# Designing a minibinder against a Caldanaerobius methyltransferase

The target was methylated-DNA--protein-cysteine methyltransferase from Caldanaerobius.

Target sequence: MFFISTMETVIGKIYIASSSKGLSKISFDSDEFRKWLEGRGKEWKYDESKNLEVARQLNDYFNGALKKFEVDLDIVTTDFQRSVYDVLMKVPYGQLVSYKDIAVSIHCPRACRAVGGAVHRNPVPIIVPCHRVINSNGTIGGFAYDIDLKKKLLRIEGVVL

Starting binder sequence: SIFNNLFTDPEATRRLFRLAERRAKRRARERGLDPEERAALRLIREALRSGEFKATYQEMSNKQRRVFYRRVAEALQ

Folding the sequences together gives this model.
């Protein structure tokens, strides 16, 4: 069972799905979120009360009042994806890493393209801070959504590229 | 969400803090407050006295902020 809700933010509407075990999905796009729900094969219902703590932390983040999330995750990952996300979750607020830095950190220094794929497929953006990953040359790199959303998240954190 | 206007509308913000204070006082009378609940109530009252809602909220721990949100949600049931 997934419990879904939405919230309005300075970066637009956010779609949230949690299980009884934890946060499973954050999306910035209604069609992507619907397709994700359909692809999971579980029942779901709207219940804002089940996502209240996640929504509180996100609201505090957007208001500049929270720099470190304390959220239990229930996400489906490969072992490779999990290793990438574990490194990402250690990147502090307002700090940046490159795709290469992550590849080195997981002991796969030649895997930059695969790291990029894992970062792009992140099911819980913001909480797992994929927006903090940039190219080694200092350029912003890609993002699974509108690149302007990545720029807005970085700006919230005081990062100007 | 009941928190959409937090820190953007001063009257709405004050109203939410007053709801949290009222509910916390009731809980204190009914069963007492643990140390984190007591600290949250102290900061809620400080914000209401000073009018420094965002600054005071930023002093709260995540646990105290969770208490604040819960008191508001309970007050609106």
């Amino acid at each position: 069972m997934f419990f879904i809700s939405t919230m309005e933010t300075v970066i637009g509407k956010i779609y949230i799905a949690s299980s009884s075990k934890g946060l499973s999905k954050i999306s910035f796009d209604s069609d992507e979120f619907r397709k994700w729900l359909e692809g999971r094969g579980k029942e779901w219902k709207y219940d804002e009360s089940k996502n209240l703590e996640v929504a509180r932390q996100l609201n505090d983040y957007f208001n500049g009042a929270l720099k470190k999330f304390e959220v239990d995750l229930d996400i489906v990952t490969t072992d490779f994806q999990r290793s990438v996300y574990d490194v990402l979750m250690k990147v502090p607020y307002g700090q940046l890493v490159s795709y290469k830095d992550i590849a080195v950190s997981i002991h796969c220094p030649r895997a930059c393209r695969a790291v990029g794929g894992a970062v792009h497929r992140n099911p819980v953006p913001i909480i797992v801070p994929c927006h903090r990953v940039i190219n080694s040359n200092g350029t912003i790199g890609g993002f699974a959504y509108d690149i302007d959303l990545k720029k807005k998240l970085l700006r919230i954190e005081g990062v100007v590229l | 969400s009941i928190f959409n206007n937090l820190f953007t509308d001063p009257e709405a913000t004050r109203r939410l803090f007053r709801l949290a204070e009222r509910r916390a006082k009731r809980r204190a009378r009914e069963r007492g407050l643990d140390p984190e609940e007591r600290a949250a109530l102290r900061l809620i009252r400080e914000a209401l006295r000073s009018g420094e809602f965002k600054a005071t909220y930023q002093e709260m721990s995540n646990k105290q902020r969770r208490v604040f949100y819960r008191r508001v949600a309970e007050a609106l049931q």

All structures and binding changes described here were computational predictions, not laboratory observations.

## 1. Binder Ser1 and Asn62

With glutamine in place of Ser1 and arginine in place of Asn62, the variant's predicted grip on the target was looser than before. Neither it nor the starting design could be placed reliably on the target, so contacts offered no explanation. The starting design remained the baseline, the best design so far.

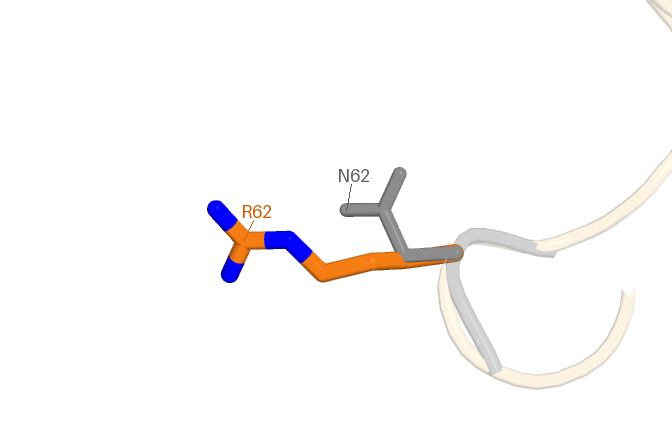
Arginine (orange) in place of Asn62 (gray), with the old binder overlaid on the new pose and no target residues (blue in close-ups) near enough to draw. Throughout, dashed lines are the polar contacts of just the one model drawn; a bond that most other predictions lack is treated as absent in the text.

## 2. Binder Phe3

With serine in place of Phe3, the complex was predicted to form less readily. Losing a large hydrophobic group from this loop may have mattered, but the binding geometry was too uncertain to tell.

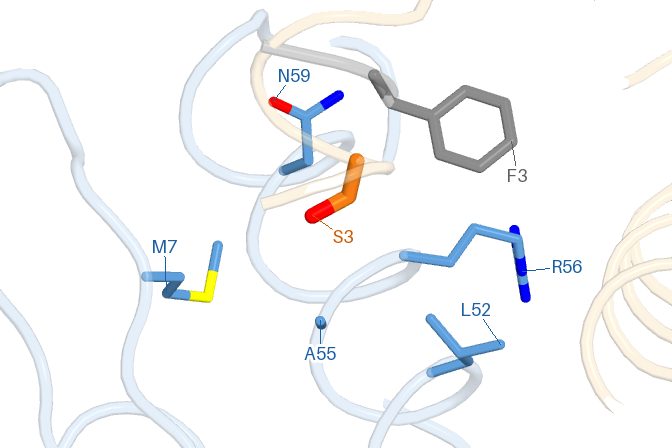
Serine in place of Phe3, with target Met7, Leu52 and Arg56.

## 3. Binder Arg65 and Tyr69

As I read the prediction, lysine in place of Arg65 with glutamate in place of Tyr69 was a loss for binding. Helix 4 kept one positive charge and traded an aromatic ring for an acid. Neither substitution could be singled out.

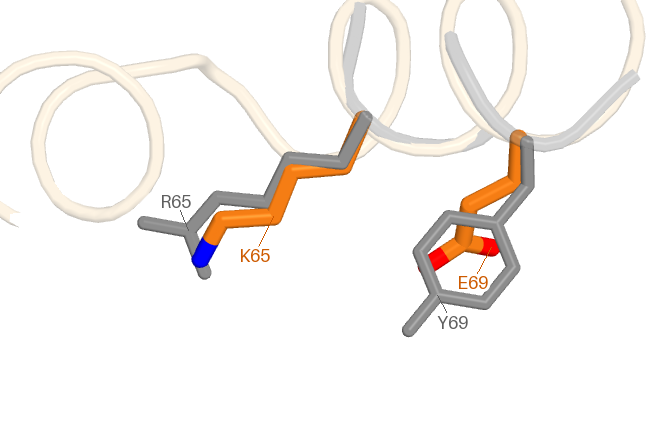
Lysine in place of Arg65 and glutamate in place of Tyr69, with the old binder overlaid on the new pose and no target residues nearby.

## 4. Binder Gln58 and Tyr69

The modelled effect of arginine in place of Gln58 and phenylalanine in place of Tyr69 was detrimental. Helix 3 gained a charge and helix 4 lost a hydroxyl, with no dependable interface to show which mattered.

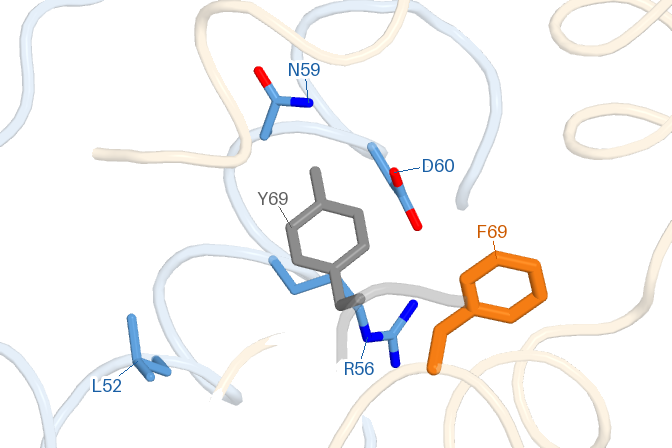
Phenylalanine in place of Tyr69, with target Leu52, Arg56, Asn59 and Asp60.

## 5. Binder Arg65

Relative to the baseline, phenylalanine in place of Arg65 lowered predicted affinity. This lone substitution suggested that the helix 4 position suited arginine better than a nonpolar ring, although no contacts could be assigned.

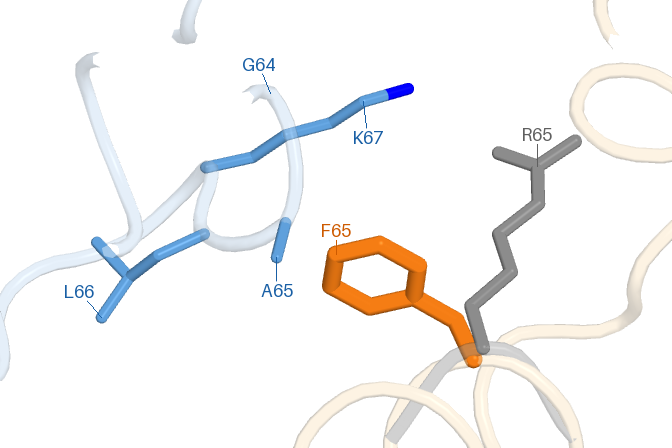
Phenylalanine in place of Arg65, with the old binder overlaid on the new pose, near target Gly64, Ala65, Leu66 and Lys67.

## 6. Binder Phe7 and Lys54

With asparagine in place of Phe7 and tyrosine in place of Lys54, the computed grip was looser. A loop lost an aromatic ring and helix 3 lost a charge, but where the binder sat remained unclear.

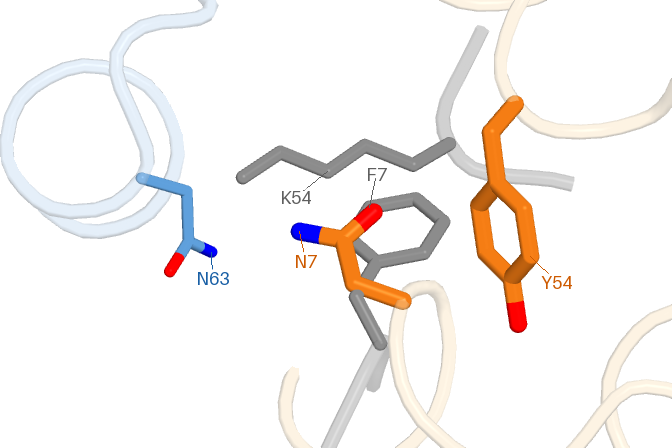
Tyrosine in place of Lys54 and asparagine in place of Phe7, with target Asn63.

## 7. Binder Phe7 and Gln58

Given methionine in place of Phe7 and lysine in place of Gln58, the binder was expected to form its complex less readily. The loop stayed hydrophobic while helix 3 gained a charge. Again, no trustworthy contacts explained the result.

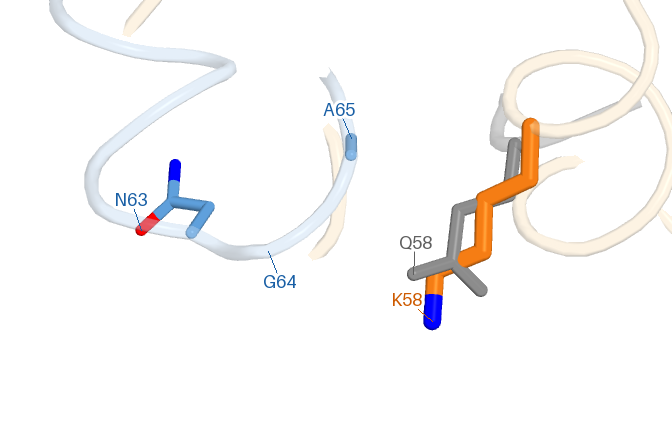
Lysine in place of Gln58, with target Asn63, Gly64 and Ala65.

## 8. Binder Asn62 and Arg65

I read aspartate in place of Asn62 with asparagine in place of Arg65 as a predicted loss for binding. Both shifted helix 4 toward negative charge, though the uncertain placement left the cause open.

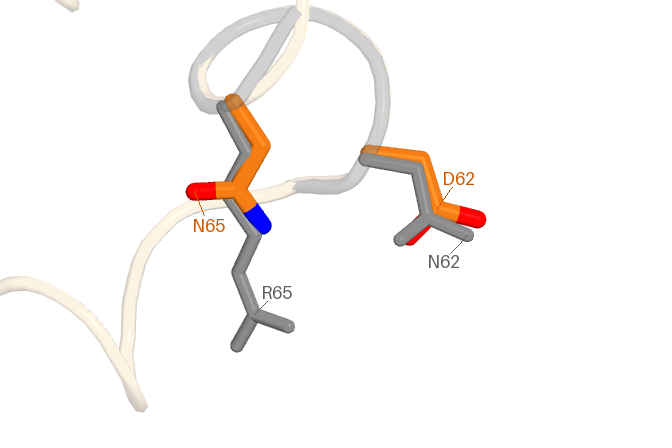
Asparagine in place of Arg65 and aspartate in place of Asn62, with the old binder overlaid on the new pose and no target residues nearby.

## 9. Binder Tyr69

The computed effect of phenylalanine in place of Tyr69, this time alone, was detrimental. Only a hydroxyl was removed, which hinted at a role for that group without revealing a partner. The baseline was still the starting design.

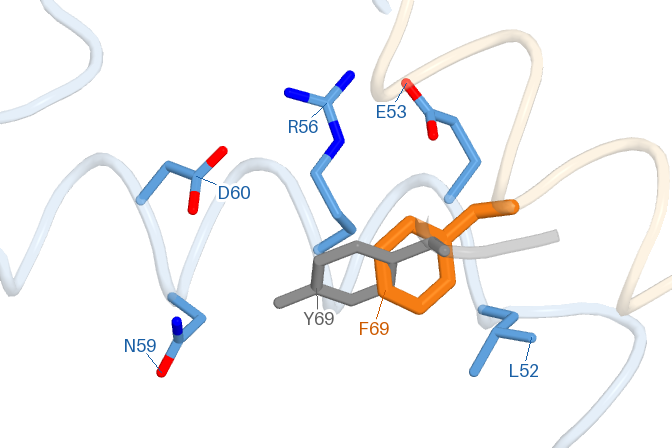
Phenylalanine in place of Tyr69, with target Leu52, Arg56 and Asn59.

## 10. Binder Glu46 and Asn62

Against the baseline, alanine in place of Glu46 and glutamine in place of Asn62 raised predicted affinity greatly. The binder now had a well-defined position, in which its Gln62, on helix 4, hydrogen-bonded to target Arg56. Its Ala46, on helix 2, made no consistent target contact.

Glutamine is one methylene longer than asparagine, which may have let the amide reach the arginine. Removing the glutamate could also have helped indirectly, so the credit belonged to the pair. Both were carried forward.

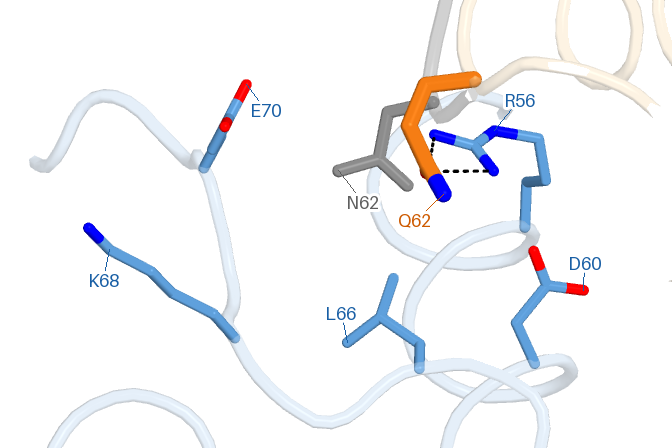
Glutamine in place of Asn62, with target Arg56, Asp60 and Leu66.

## 11. Binder Ser1

With alanine in place of Ser1, the predicted grip was about as tight as before. The serine had rested against target Met7 and hydrogen-bonded to target Glu48, whereas alanine only grazed target Thr6 and Glu48. These contacts apparently contributed little, as is common at a chain's flexible end. The baseline kept Ser1.

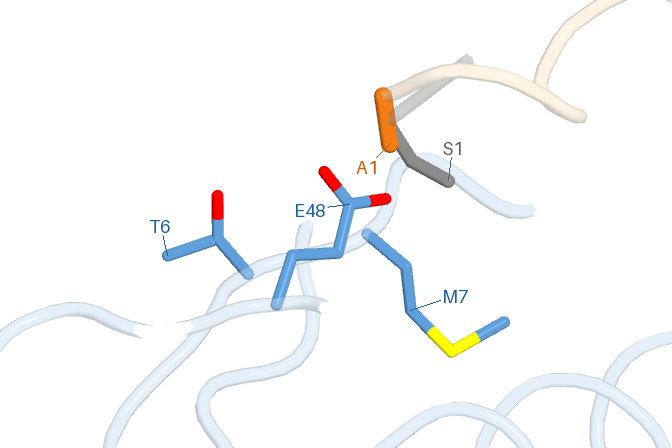
Alanine in place of Ser1, with target Thr6, Met7 and Glu48.

## 12. Binder Asn4 and Tyr69

With aspartate in place of Asn4 and lysine in place of Tyr69, the complex was predicted to form far less readily. Asn4, in a loop, had lain against target Glu8 and hydrogen-bonded to its backbone. Tyr69 had packed against target Leu52 and Arg56 and hydrogen-bonded to target Asn59.

The variant had no reliable placement and was dropped. Either substitution could have introduced repulsion, aspartate with target Glu8 or lysine with target Arg56.

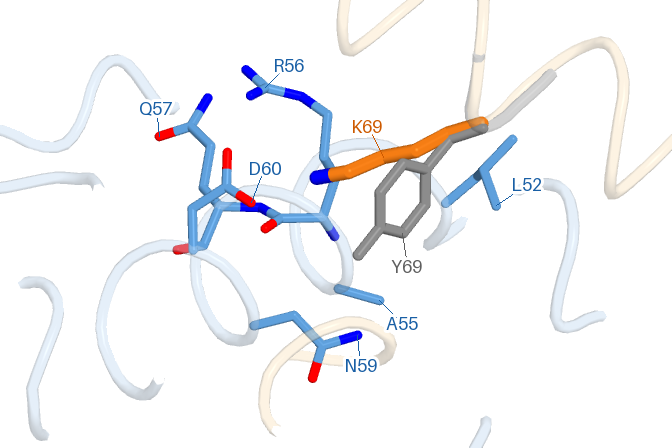
Lysine in place of Tyr69, overlaid on the earlier pose, with target Leu52, Arg56 and Asn59.

## 13. Binder Tyr57

As I saw it, asparagine in place of Tyr57 was a large predicted loss for binding. From helix 3, the tyrosine had both leaned on and hydrogen-bonded to target Asp60, and without it the interface became uncertain. Asparagine can donate hydrogen bonds too, but probably lacked the reach and packing surface.

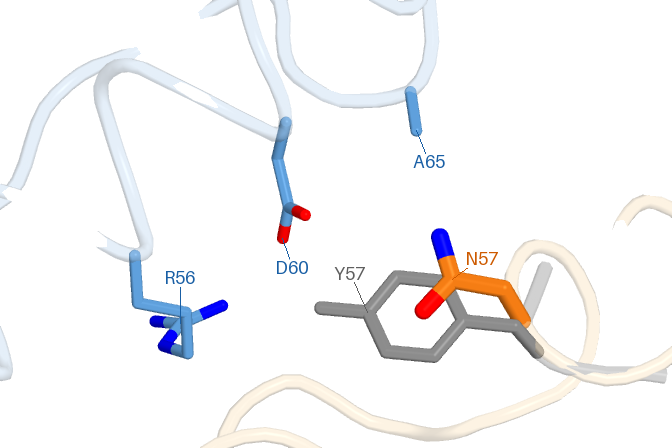
Asparagine in place of Tyr57, overlaid on the earlier pose, with target Arg56, Asp60 and Ala65.

## 14. Binder Gln58 and Leu76

The modelled effect of methionine in place of Gln58 and alanine in place of Leu76 was favorable. Gln58 had only brushed target Asn63 and Ala65, while methionine packed against that alanine, a plausible match between nonpolar groups. Binder position 76, on helix 4, had no lasting target contact before or after.

Elsewhere, binder Phe7 gained packing with target Asn63, and binder Ser1 lost its packing with target Met7. Neither substitution was tested alone, and both entered the baseline.

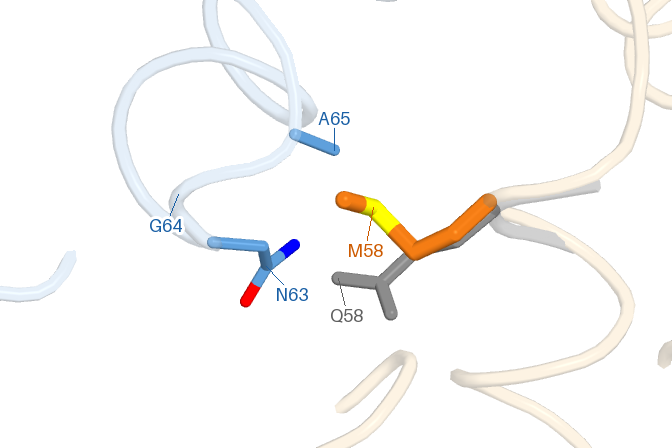
Methionine in place of Gln58, with target Asn63, Gly64 and Ala65.

## 15. Binder Phe3 and Arg65

Compared with the baseline, glutamine in place of Phe3 and glutamate in place of Arg65 lowered predicted affinity sharply. Phe3 had packed against target Leu52. Arg65 had formed a salt bridge with target Asp60, hydrogen-bonded to the backbone of target Ala65, and lain against target Arg56 despite their like charges.

No dependable pose remained. Reversing a charge beside target Asp60 and removing a hydrophobic partner for target Leu52 were both plausible causes.

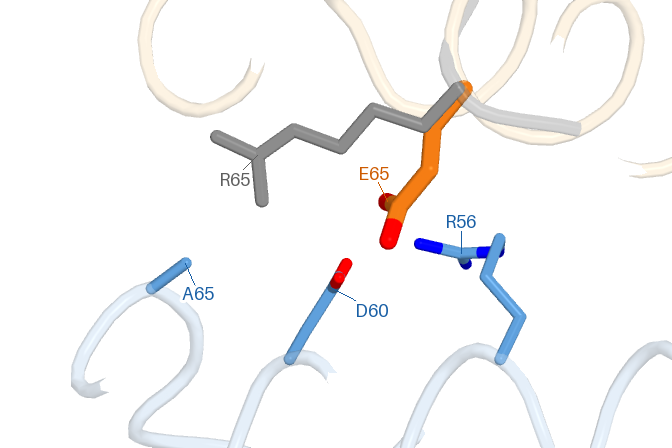
Glutamate in place of Arg65, overlaid on the earlier pose, with target Arg56, Asp60 and Ala65.

## 16. Binder Tyr57 and Arg66

With phenylalanine in place of Tyr57 and histidine in place of Arg66, the computed grip was far looser, and the binder's position became uncertain. Phenylalanine lacked the hydroxyl for bonding to target Asp60. Arg66, on helix 4, had salt-bridged to target Glu53 and packed against both it and the like-charged target Arg56. Histidine, shorter and mostly neutral, was unlikely to preserve that bridge. Either loss might have sufficed.

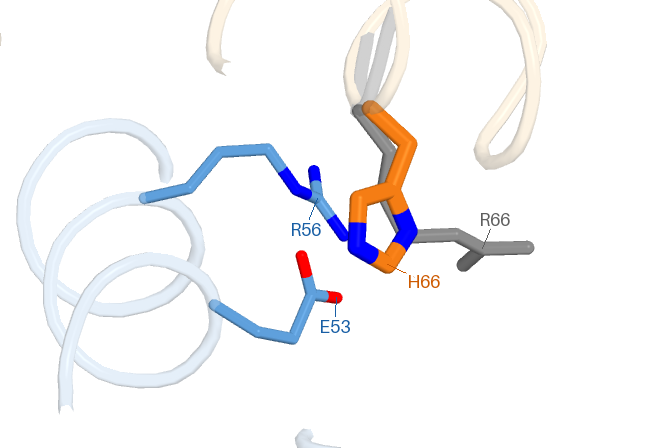
Histidine in place of Arg66, overlaid on the earlier pose, with target Glu53 and Arg56.

## 17. Binder Ala24

With glycine in place of Ala24, the complex was predicted to form more readily. This loop position had no persistent target contact with either residue, and binder Phe7 lost its packing with target Asn63, so contacts did not explain the gain. Glycine's backbone freedom may have eased the loop's turn. Gly24 joined the baseline.

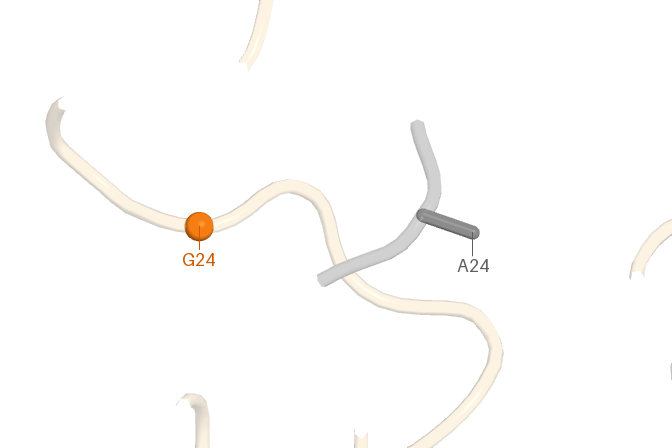
Glycine in place of Ala24, with the old binder overlaid on the new pose and no target residues nearby.

## 18. Binder Tyr69

By my reading, phenylalanine in place of Tyr69, now in the updated baseline, was a large predicted loss for binding. A ring remained available for target Leu52 and Arg56, yet the binder could no longer be placed with confidence. The hydroxyl's hydrogen bond to target Asn59 therefore appeared important, consistent with variant 9.

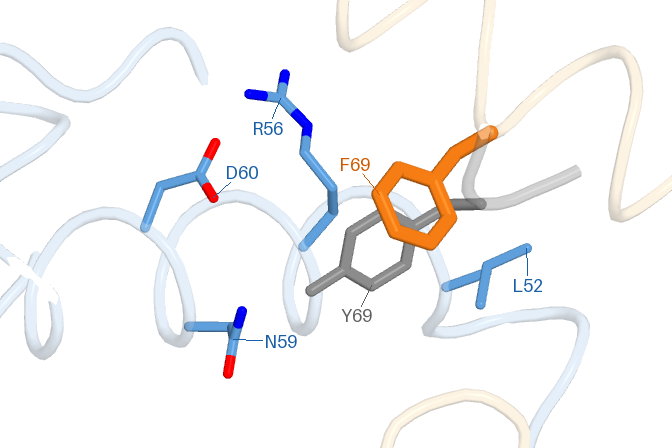
Phenylalanine in place of Tyr69, with target Leu52, Arg56, Asn59 and Asp60.

## 19. Binder Met58

The predicted effect of asparagine in place of Met58 was strongly detrimental. Methionine had rested on target Ala65, whereas the variant had no well-defined interface. Since polar glutamine had supported a confident interface here, asparagine's shorter reach or weaker helix-forming tendency seemed a likelier cause than polarity alone. Met58 stayed.

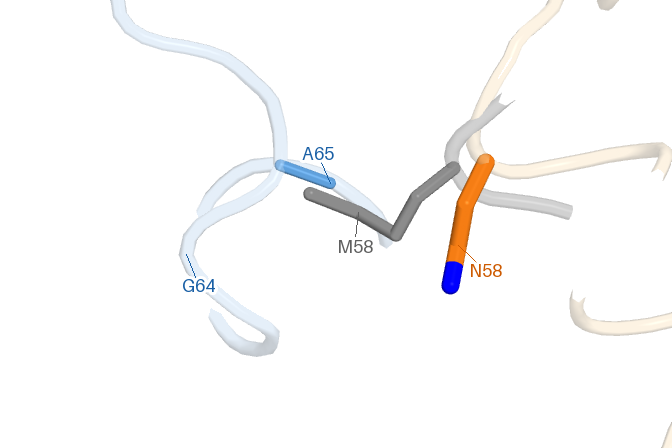
Asparagine in place of Met58, with target Gly64 and Ala65.

## What the predictions favored

The best design was variant 17, with Gly24, Ala46, Met58, Gln62 and Ala76. It had a confidently modelled interface and was predicted to bind far better than the start.

Final binder sequence: SIFNNLFTDPEATRRLFRLAERRGKRRARERGLDPEERAALRLIRAALRSGEFKATYMEMSQKQRRVFYRRVAEAAQ

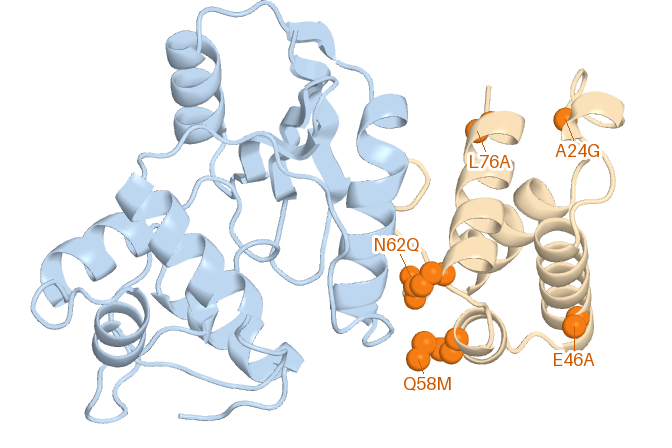
The final complex, with the target pale blue, the binder pale orange and side chains that differ from the start as orange spheres.

The predictions favored a binder whose helices 3 and 4 met the target's helical face from Leu52 to Asn63 and the adjoining loop. On the binder, they favored tyrosines at 57 and 69, which combined packing with hydrogen bonds to target Asp60 and Asn59, respectively. Binder arginines at 65 and 66 supplied salt bridges to target Asp60 and Glu53, and glutamine at 62 offered a neutral amide to target Arg56, although 62 and 66 were only changed in pairs. Nonpolar contacts completed the fit, with binder Met58 on target Ala65 and binder Phe3 and Ala73 on target Leu52. Binder Asn4 and Lys54 added hydrogen bonds to the target's backbone.

The predictions argued against removing the Tyr69 hydroxyl, putting short polar residues at binder positions 3, 57 or 58, or replacing Arg65. Less certainly, they disfavored new binder acids beside target Glu8 or Asp60.